Mutating a nanobody against a Planctomycetota histidine kinase

The target is a histidine kinase, or possibly one domain of it, from a Planctomycetota bacterium: MIRVSHIIANRARPFILDATMSIAEASRFLRKHHVGGAPVTADGRLVGFCSERDIVYRLVGDGRDPDKTVVAEIMSTNVITASPGETALECEDKMREAHVRHLPILEDGEVVACISLRNVLKSELAEYKLEVDCLTDYIRGA

The starting nanobody, numbered sequentially along its chain, is: EVQLVESGGGLVQAGGSLRLSCVASGIEFELGNMAWYRQPPGNERDWVATIVEGVDIFADSVKGRFTVSRDNAKNTLYLQMNSLEPEDTATYYCWDKDNSIWGQGTLVTVSS

The two are predicted to dock like this:
């Protein structure tokens, strides 16, 4: 049983977008930090999530100008989140049911991390691999 | 199919107030993924507000004067417009981000 707190234990602070940032600026931010999306804040609070998918579908697909469009216009505003005490499996279920690939982690109303479906699946795979390796060593060593 | 119908527009004197409604219908809409825009005469549509649970986000030109709210039971978004100025004269639209669907618009005219 893997908890979010273990997945994020050694991570730097999350990369966060401001709601009034232009999409051109937001796109450069996502590229610079090699992330597929980021939580969006306004007045210090989580207000949305902006992903590469949002930009493709709601900006490029709608023929909108990235210099004249702000994050708040195209971001997803019904953001599903998790807490550090939740399990990887619970987070995977949340992401699957909500059809999202990223999950901001809140602690005391603050965004403390953002995990991806890839992060969760890699953590689960690593746990199973370790378990298999331990069982294999036990059988061969016995 | 999502359909959006705005109402509540009209003629108002500067300093006055109006409340606009956007009624959403259809199987696959979410009020939280909707926004208000306006189109002044002879100009392009401008973003006005994005509806966010807890903290709504406004364009600088209307911040402090406009508020938004929703009534999930009626599938309705509201735009409360206070301290109206002649520059607020525009056709106001609601927009569903997910379906790329606009309403028909409701005209607001603010006289000086």
């Amino acid at each position: 049983m893997i908890r979010v707190s273990h997945i994020i234990a050694n991570r730097a602070r999350p990369f966060i977008l401001d709601a009034t940032m232009s999409i051109a600026e937001a796109s450069r931010f996502l590229r610079k930090h090699h992330v597929g999306g980021a939580p969006v804040t306004a007045d210090g609070r989580l207000v949305g999530f902006c992903s590469e998918r949002d930009i493709v579908y709601r900006l490029v697909g709608d023929g909108r100008d990235p210099d004249k469009t702000v994050v708040a216009e195209i971001m997803s505003t019904n953001v599903i989140t998790a807490s550090p005490g939740e399990t990887a499996l619970e987070c995977e279920d949340k992401m699957r049911e909500a059809h999202v690939r990223h999950l901001p982690i809140l602690e005391d109303g603050e965004v403390v991390a953002c995990i991806s479906l890839r992060n969760v699946l890699k953590s689960e795979l690593a746990e199973y691999k370790l378990e298999v390796d331990c069982l294999t060593d036990y059988i061969r060593g016995a | 199919e999502v359909q959006l119908v705005e109402s509540g527009g009209g003629l108002v004197q500067a300093g006055g107030s109006l409340r606009l409604s956007c009624v959403a219908s259809g199987i696959e809409f979410e009020l939280g993924n909707m926004a208000w825009y306006r189109q002044p005469p002879g100009n392009e549509r401008d973003w006005v507000a994005t509806i966010v649970e807890g903290v709504d986000i406004f364009a600088d030109s209307v911040k402090g004067r406009f508020t938004v709210s929703r009534d999930n039971a009626k599938n309705t978004l509201y735009l409360q417009m206070n301290s109206l100025e002649p520059e607020d004269t525009a056709t106001y639209y609601c927009w569903d981000k997910d379906n790329s669907i606009w309403g028909q618009g409701t005209l607001v005219t603010v006289s000086s």

All structures here are computed, and the effects on binding are estimates that no experiment has tested.

The first candidate carries K97S in CDR3 and is a poorer predicted binder than the starting design, which remains the template. The binder's K97 lies against target R58 and I74 and hydrogen-bonds to the backbone of M75. Serine is probably too short to replace these contacts, though the mutant cannot be placed reliably on the target.

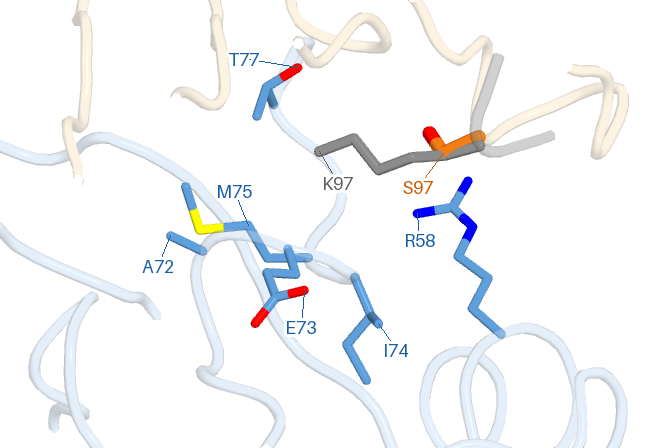
K97S laid onto the template's pose near target R58, I74 and M75, with the old side chain gray, the new one orange and target residues blue. The close-ups each come from a single predicted structure, whose polar contacts are dashed; the description keeps to bonds found in a majority of the models.

With I57G in CDR2, predicted affinity falls sharply. The isoleucine rests on a nonpolar patch formed by target A19, V47 and A72. Glycine has no side chain to cover this surface and also loosens the backbone, either of which could explain why no dependable binding mode emerges.

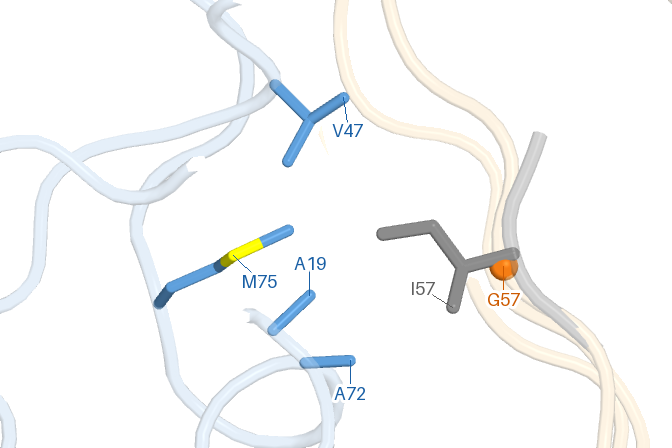
I57G laid onto the template's pose, with target A19, V47 and A72.

K97D is predicted to be severely damaging. An acid might seem a natural partner for target R58, but aspartate lacks lysine's reach and could be repelled by the backbone carbonyls around target M75. This remains an inference, since the mutant's placement is uncertain.

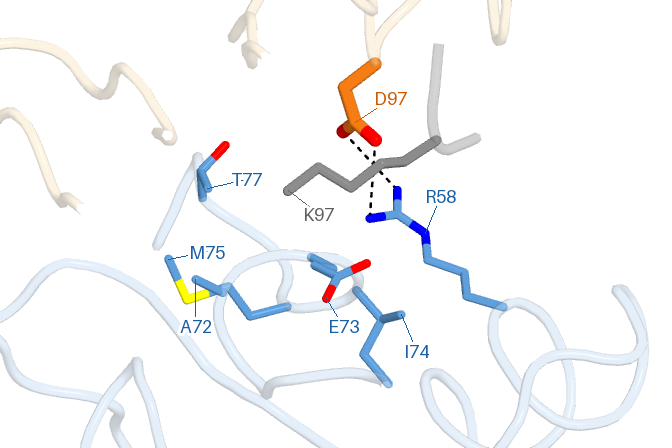
K97D with target R58, I74 and M75.

V55I, in CDR2, is predicted to be tolerated. Isoleucine keeps valine's contacts with target R45 and V47 and extends to D43, while binder E44 gains a salt bridge to target K68. There appears to be room for another methyl group, but the added contacts bring no clear benefit, and the template keeps valine.

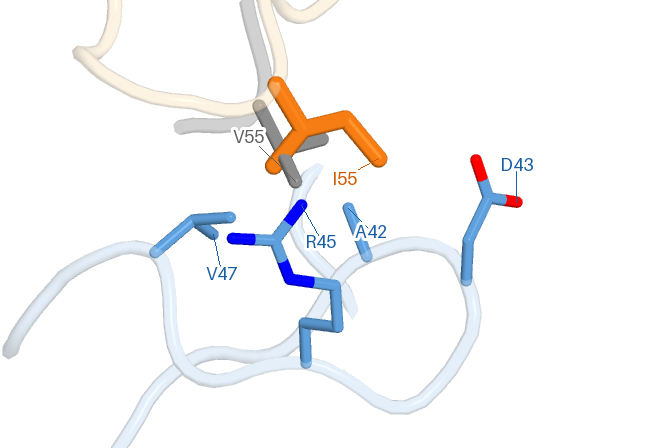
V55I with target D43, R45 and V47.

Pairing K97S with S100E in CDR3 gives a candidate that comes out far behind in the prediction. Its position on the target is unresolved. Besides losing the lysine contacts, it replaces a serine that hydrogen-bonds to target D62 with a negatively charged side chain. Since K97S alone costs less, the glutamate probably adds a penalty, plausibly by repelling D62.

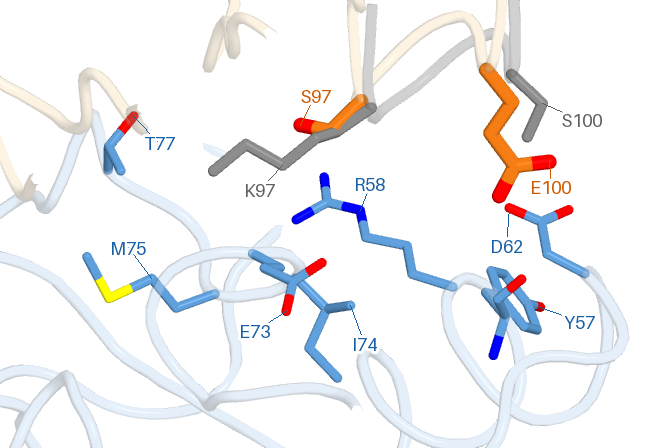
K97S and S100E laid onto the template's pose, with target R58, D62, I74 and M75.

The CDR2 mutations V52I and G54A together make a much poorer predicted binder. In the template, V52 sits against target V47 and G54 only grazes target R45. The added bulk may crowd this region, or alanine may disfavor a turn that glycine allows. No reliable complex emerges, and the two effects cannot be separated.

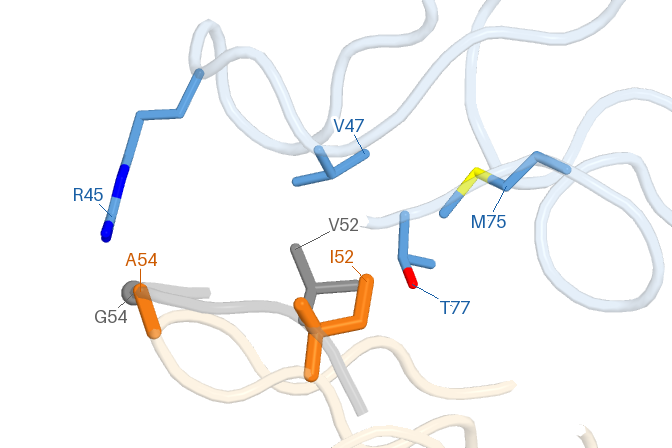
V52I and G54A with target R45 and V47.

Predicted affinity drops steeply when G32L in CDR1 is combined with I57A, and the binding mode becomes uncertain. The template's G32 makes a backbone hydrogen bond to target T77, which a bulky leucine could disturb. Alanine would cover much less of target A19, V47 and A72 than isoleucine does. That fits the I57G result, although either mutation may contribute.

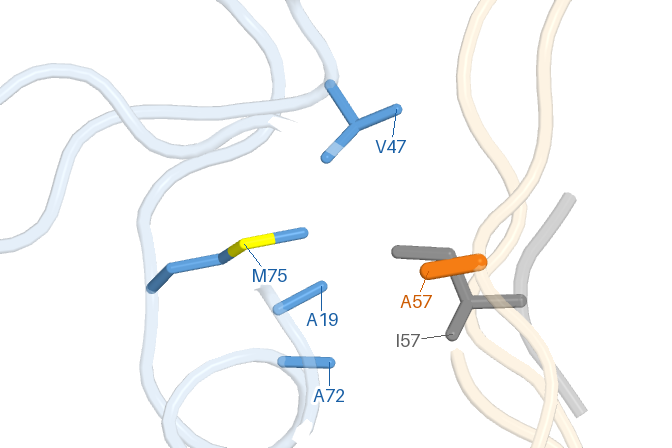
I57A with target A19, V47 and A72.

E30Y in CDR1 leaves predicted affinity essentially unchanged and is not retained. The glutamate merely brushes target N78, and tyrosine finds no lasting partner. An aromatic ring seems to offer little at this edge of the interface.

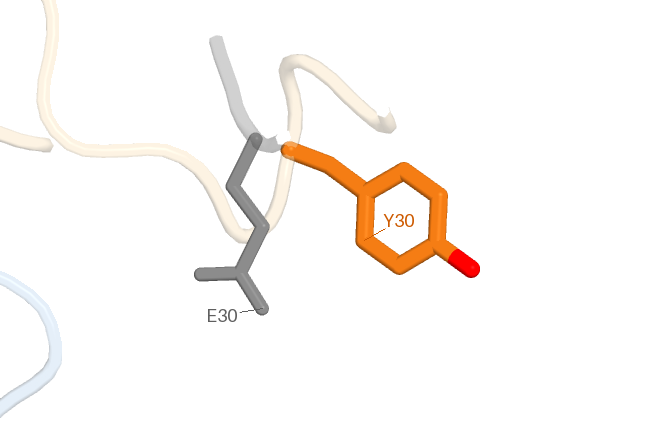
E30Y with the template laid onto the new pose and no target residue close enough to draw.

A candidate with G32L and the CDR2 mutation T50Q comes out behind in the prediction. The compact T50 touches target A72 and hydrogen-bonds to its backbone. Glutamine can also form hydrogen bonds but may be too long for this spacing, while leucine again threatens the bond from binder G32 to target T77. With the mutant's placement in doubt, neither can be singled out.

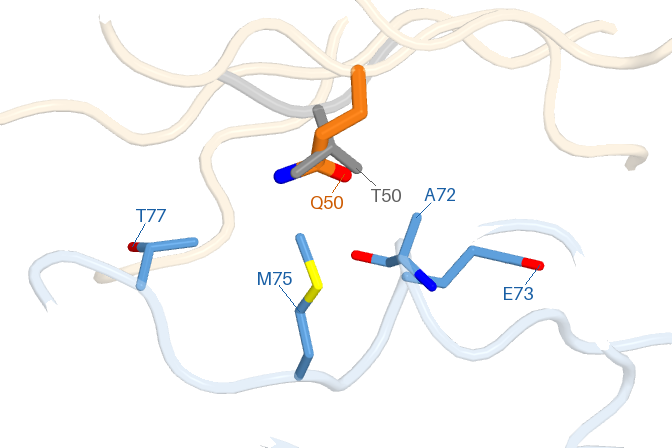
T50Q with target A72, E73, M75 and T77.

G32S with K97R is predicted to be tolerated, and the template stands. Arginine preserves the contact with target R58 and the hydrogen bond to the M75 backbone, but brings its positive charge close to that of R58. Serine makes no persistent contact, so the bond from position 32 to target T77 is lost, while binder G54 gains a backbone hydrogen bond to target R45. These changes may roughly cancel.

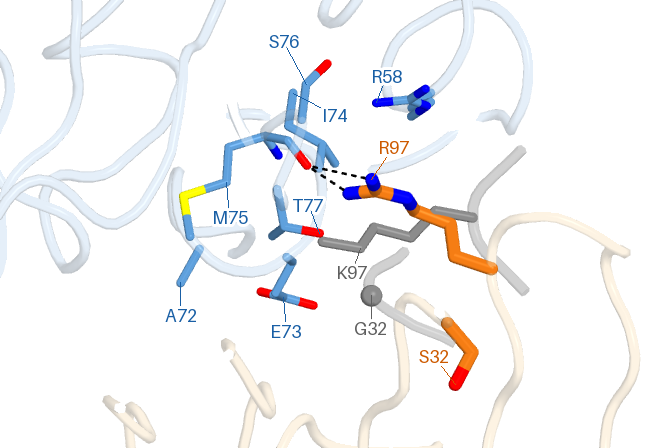
K97R and G32S with target R58, M75 and T77.

Predicted affinity rises with N33G in CDR1 and D98N in CDR3, and this candidate becomes the template. Binder N33 had hydrogen-bonded to target T77, and D98 had formed a salt bridge with target R58. Their replacements only skim those residues, so the contacts do not explain the gain. Polar groups must shed water to pair, and these pairings may not have repaid that cost, but neither mutation can be credited alone.

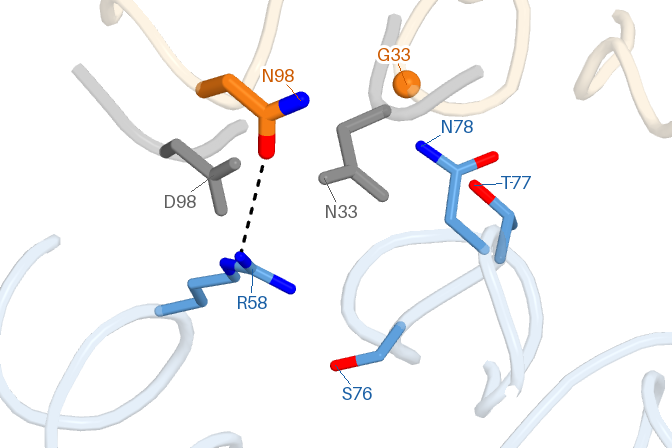
N33G and D98N with target R58 and T77.

Adding D56Q in CDR2 is predicted to be advantageous, and it is carried forward. Neither aspartate nor glutamine holds a stable contact with the target, so the effect is presumably indirect. Binder I57 now also reaches target A42, and K97 gains a hydrogen bond to the backbone of target E73. Hydrogen bonds from binder G32, Y37 and T50 to target T77, R64 and the A72 backbone, respectively, disappear. Removing the charge may let the nanobody settle differently on the nonpolar patch.

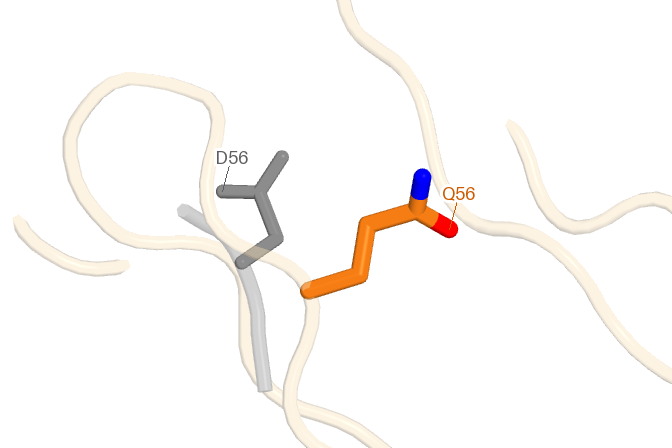
D56Q, with no target residue close enough to draw.

K97P yields a better predicted binder, which takes over as the template. By this stage the lysine hydrogen-bonds to the backbone of target A72 and E73 and leans on T77, whereas proline has no sustained contact. Its ring may restrain CDR3 in a useful shape, something serine and aspartate cannot do. Those mutations were made in the starting design, however, so the lysine may also have become less valuable as the interface shifted.

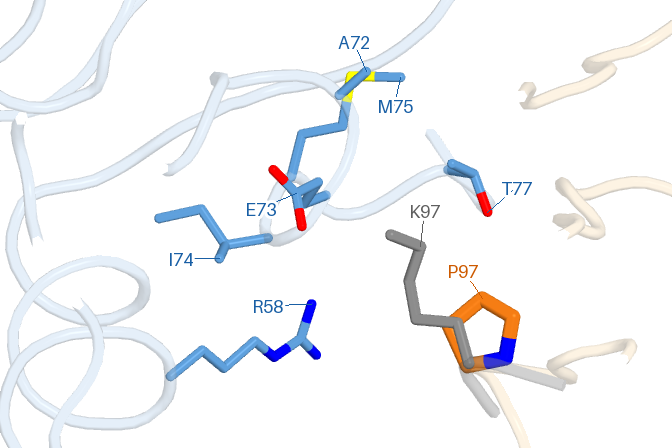
K97P with target A72, E73 and T77.

G32A together with I57L is predicted to be highly damaging. Isoleucine spans target A19, A42, V47 and A72, but leucine retains only A19, and binder V55 also loses its contact with A42. Alanine gives up glycine's faint contacts with target T77 and N78. Leucine is as large as isoleucine but branches farther from the backbone, so a shape mismatch is the likelier cause, although the mutations are not separated.

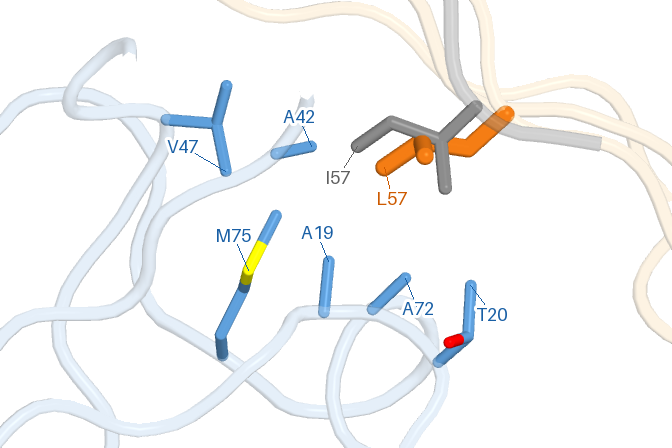
I57L with target A19, A42, V47 and A72.

G32S alone is neutral in the prediction and is not adopted. Serine loses the same marginal contacts with target T77 and N78 at no evident cost. Position 32 thus appears to accept a small side chain, which strengthens the suspicion that I57L drives the preceding decline.

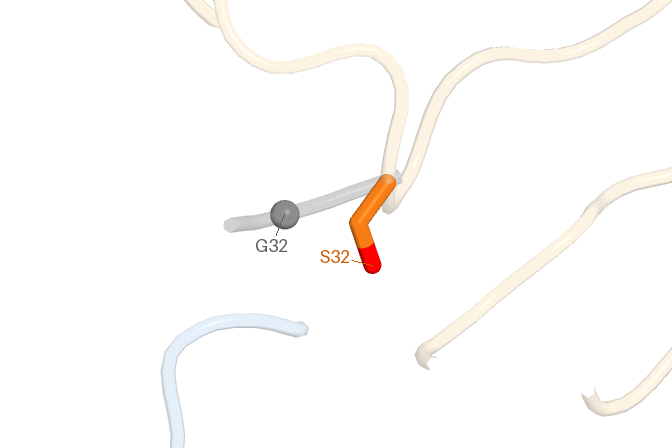
G32S with the template laid onto the new pose and no target residue close enough to draw.

With V52T and I57T, the candidate comes out far behind in the prediction and cannot be positioned with confidence. The template's V52 lies against target V47 and T77, and I57 covers the adjoining nonpolar patch. Threonine keeps their branching near the backbone but puts hydroxyl groups into largely hydrophobic surroundings, and it shortens the side chain at 57. Poor burial is a plausible cause, though the share of each mutation is unknown.

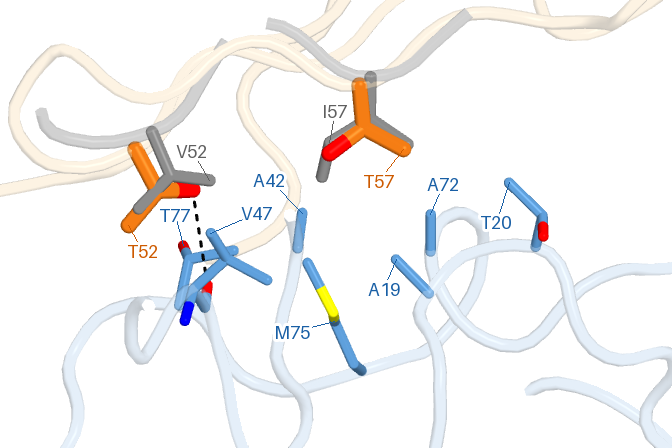
V52T and I57T with target A19, A42, V47, A72 and T77.

The best design overall carries N33G, D56Q, K97P and D98N. It is a far better predicted binder than the start, and its interface is modeled with confidence. Its sequence is: EVQLVESGGGLVQAGGSLRLSCVASGIEFELGGMAWYRQPPGNERDWVATIVEGVQIFADSVKGRFTVSRDNAKNTLYLQMNSLEPEDTATYYCWDPNNSIWGQGTLVTVSS

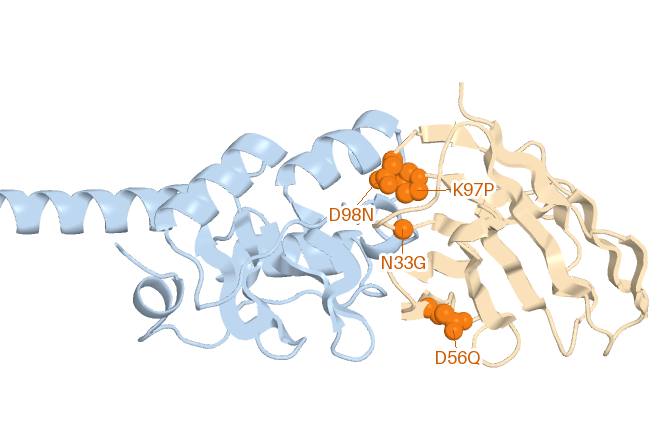
The final complex, with the target pale blue, the binder pale orange and side chains that differ from the start as orange spheres.

The predictions favor close nonpolar packing on target A19, A42, V47 and A72, supplied by CDR2. Binder position 57 appears to need isoleucine, since every candidate with a smaller, more polar or differently branched residue there falls far behind. Valine suits position 52, and valine or isoleucine suits 55. Framework W47, never varied here, extends the packing over target V70 and the helical residues A72 and E73. Hydrogen bonds surround this core, from binder Y37 to target E73, from N98 to target N78, and from the backbones of G33 and E53 to target T77 and R45, respectively.

The modeling also favors neutral glutamine at binder position 56, glycine at 33 paired with asparagine at 98, and proline at 97 once those are present. Glycine or serine serves at 32. It argues against serine or aspartate at 97 in the starting design, an acid facing target D62, and enlarging positions 52 and 54 together. Preserving the hydrophobic fit appears to matter more for this target than keeping every salt bridge and hydrogen bond.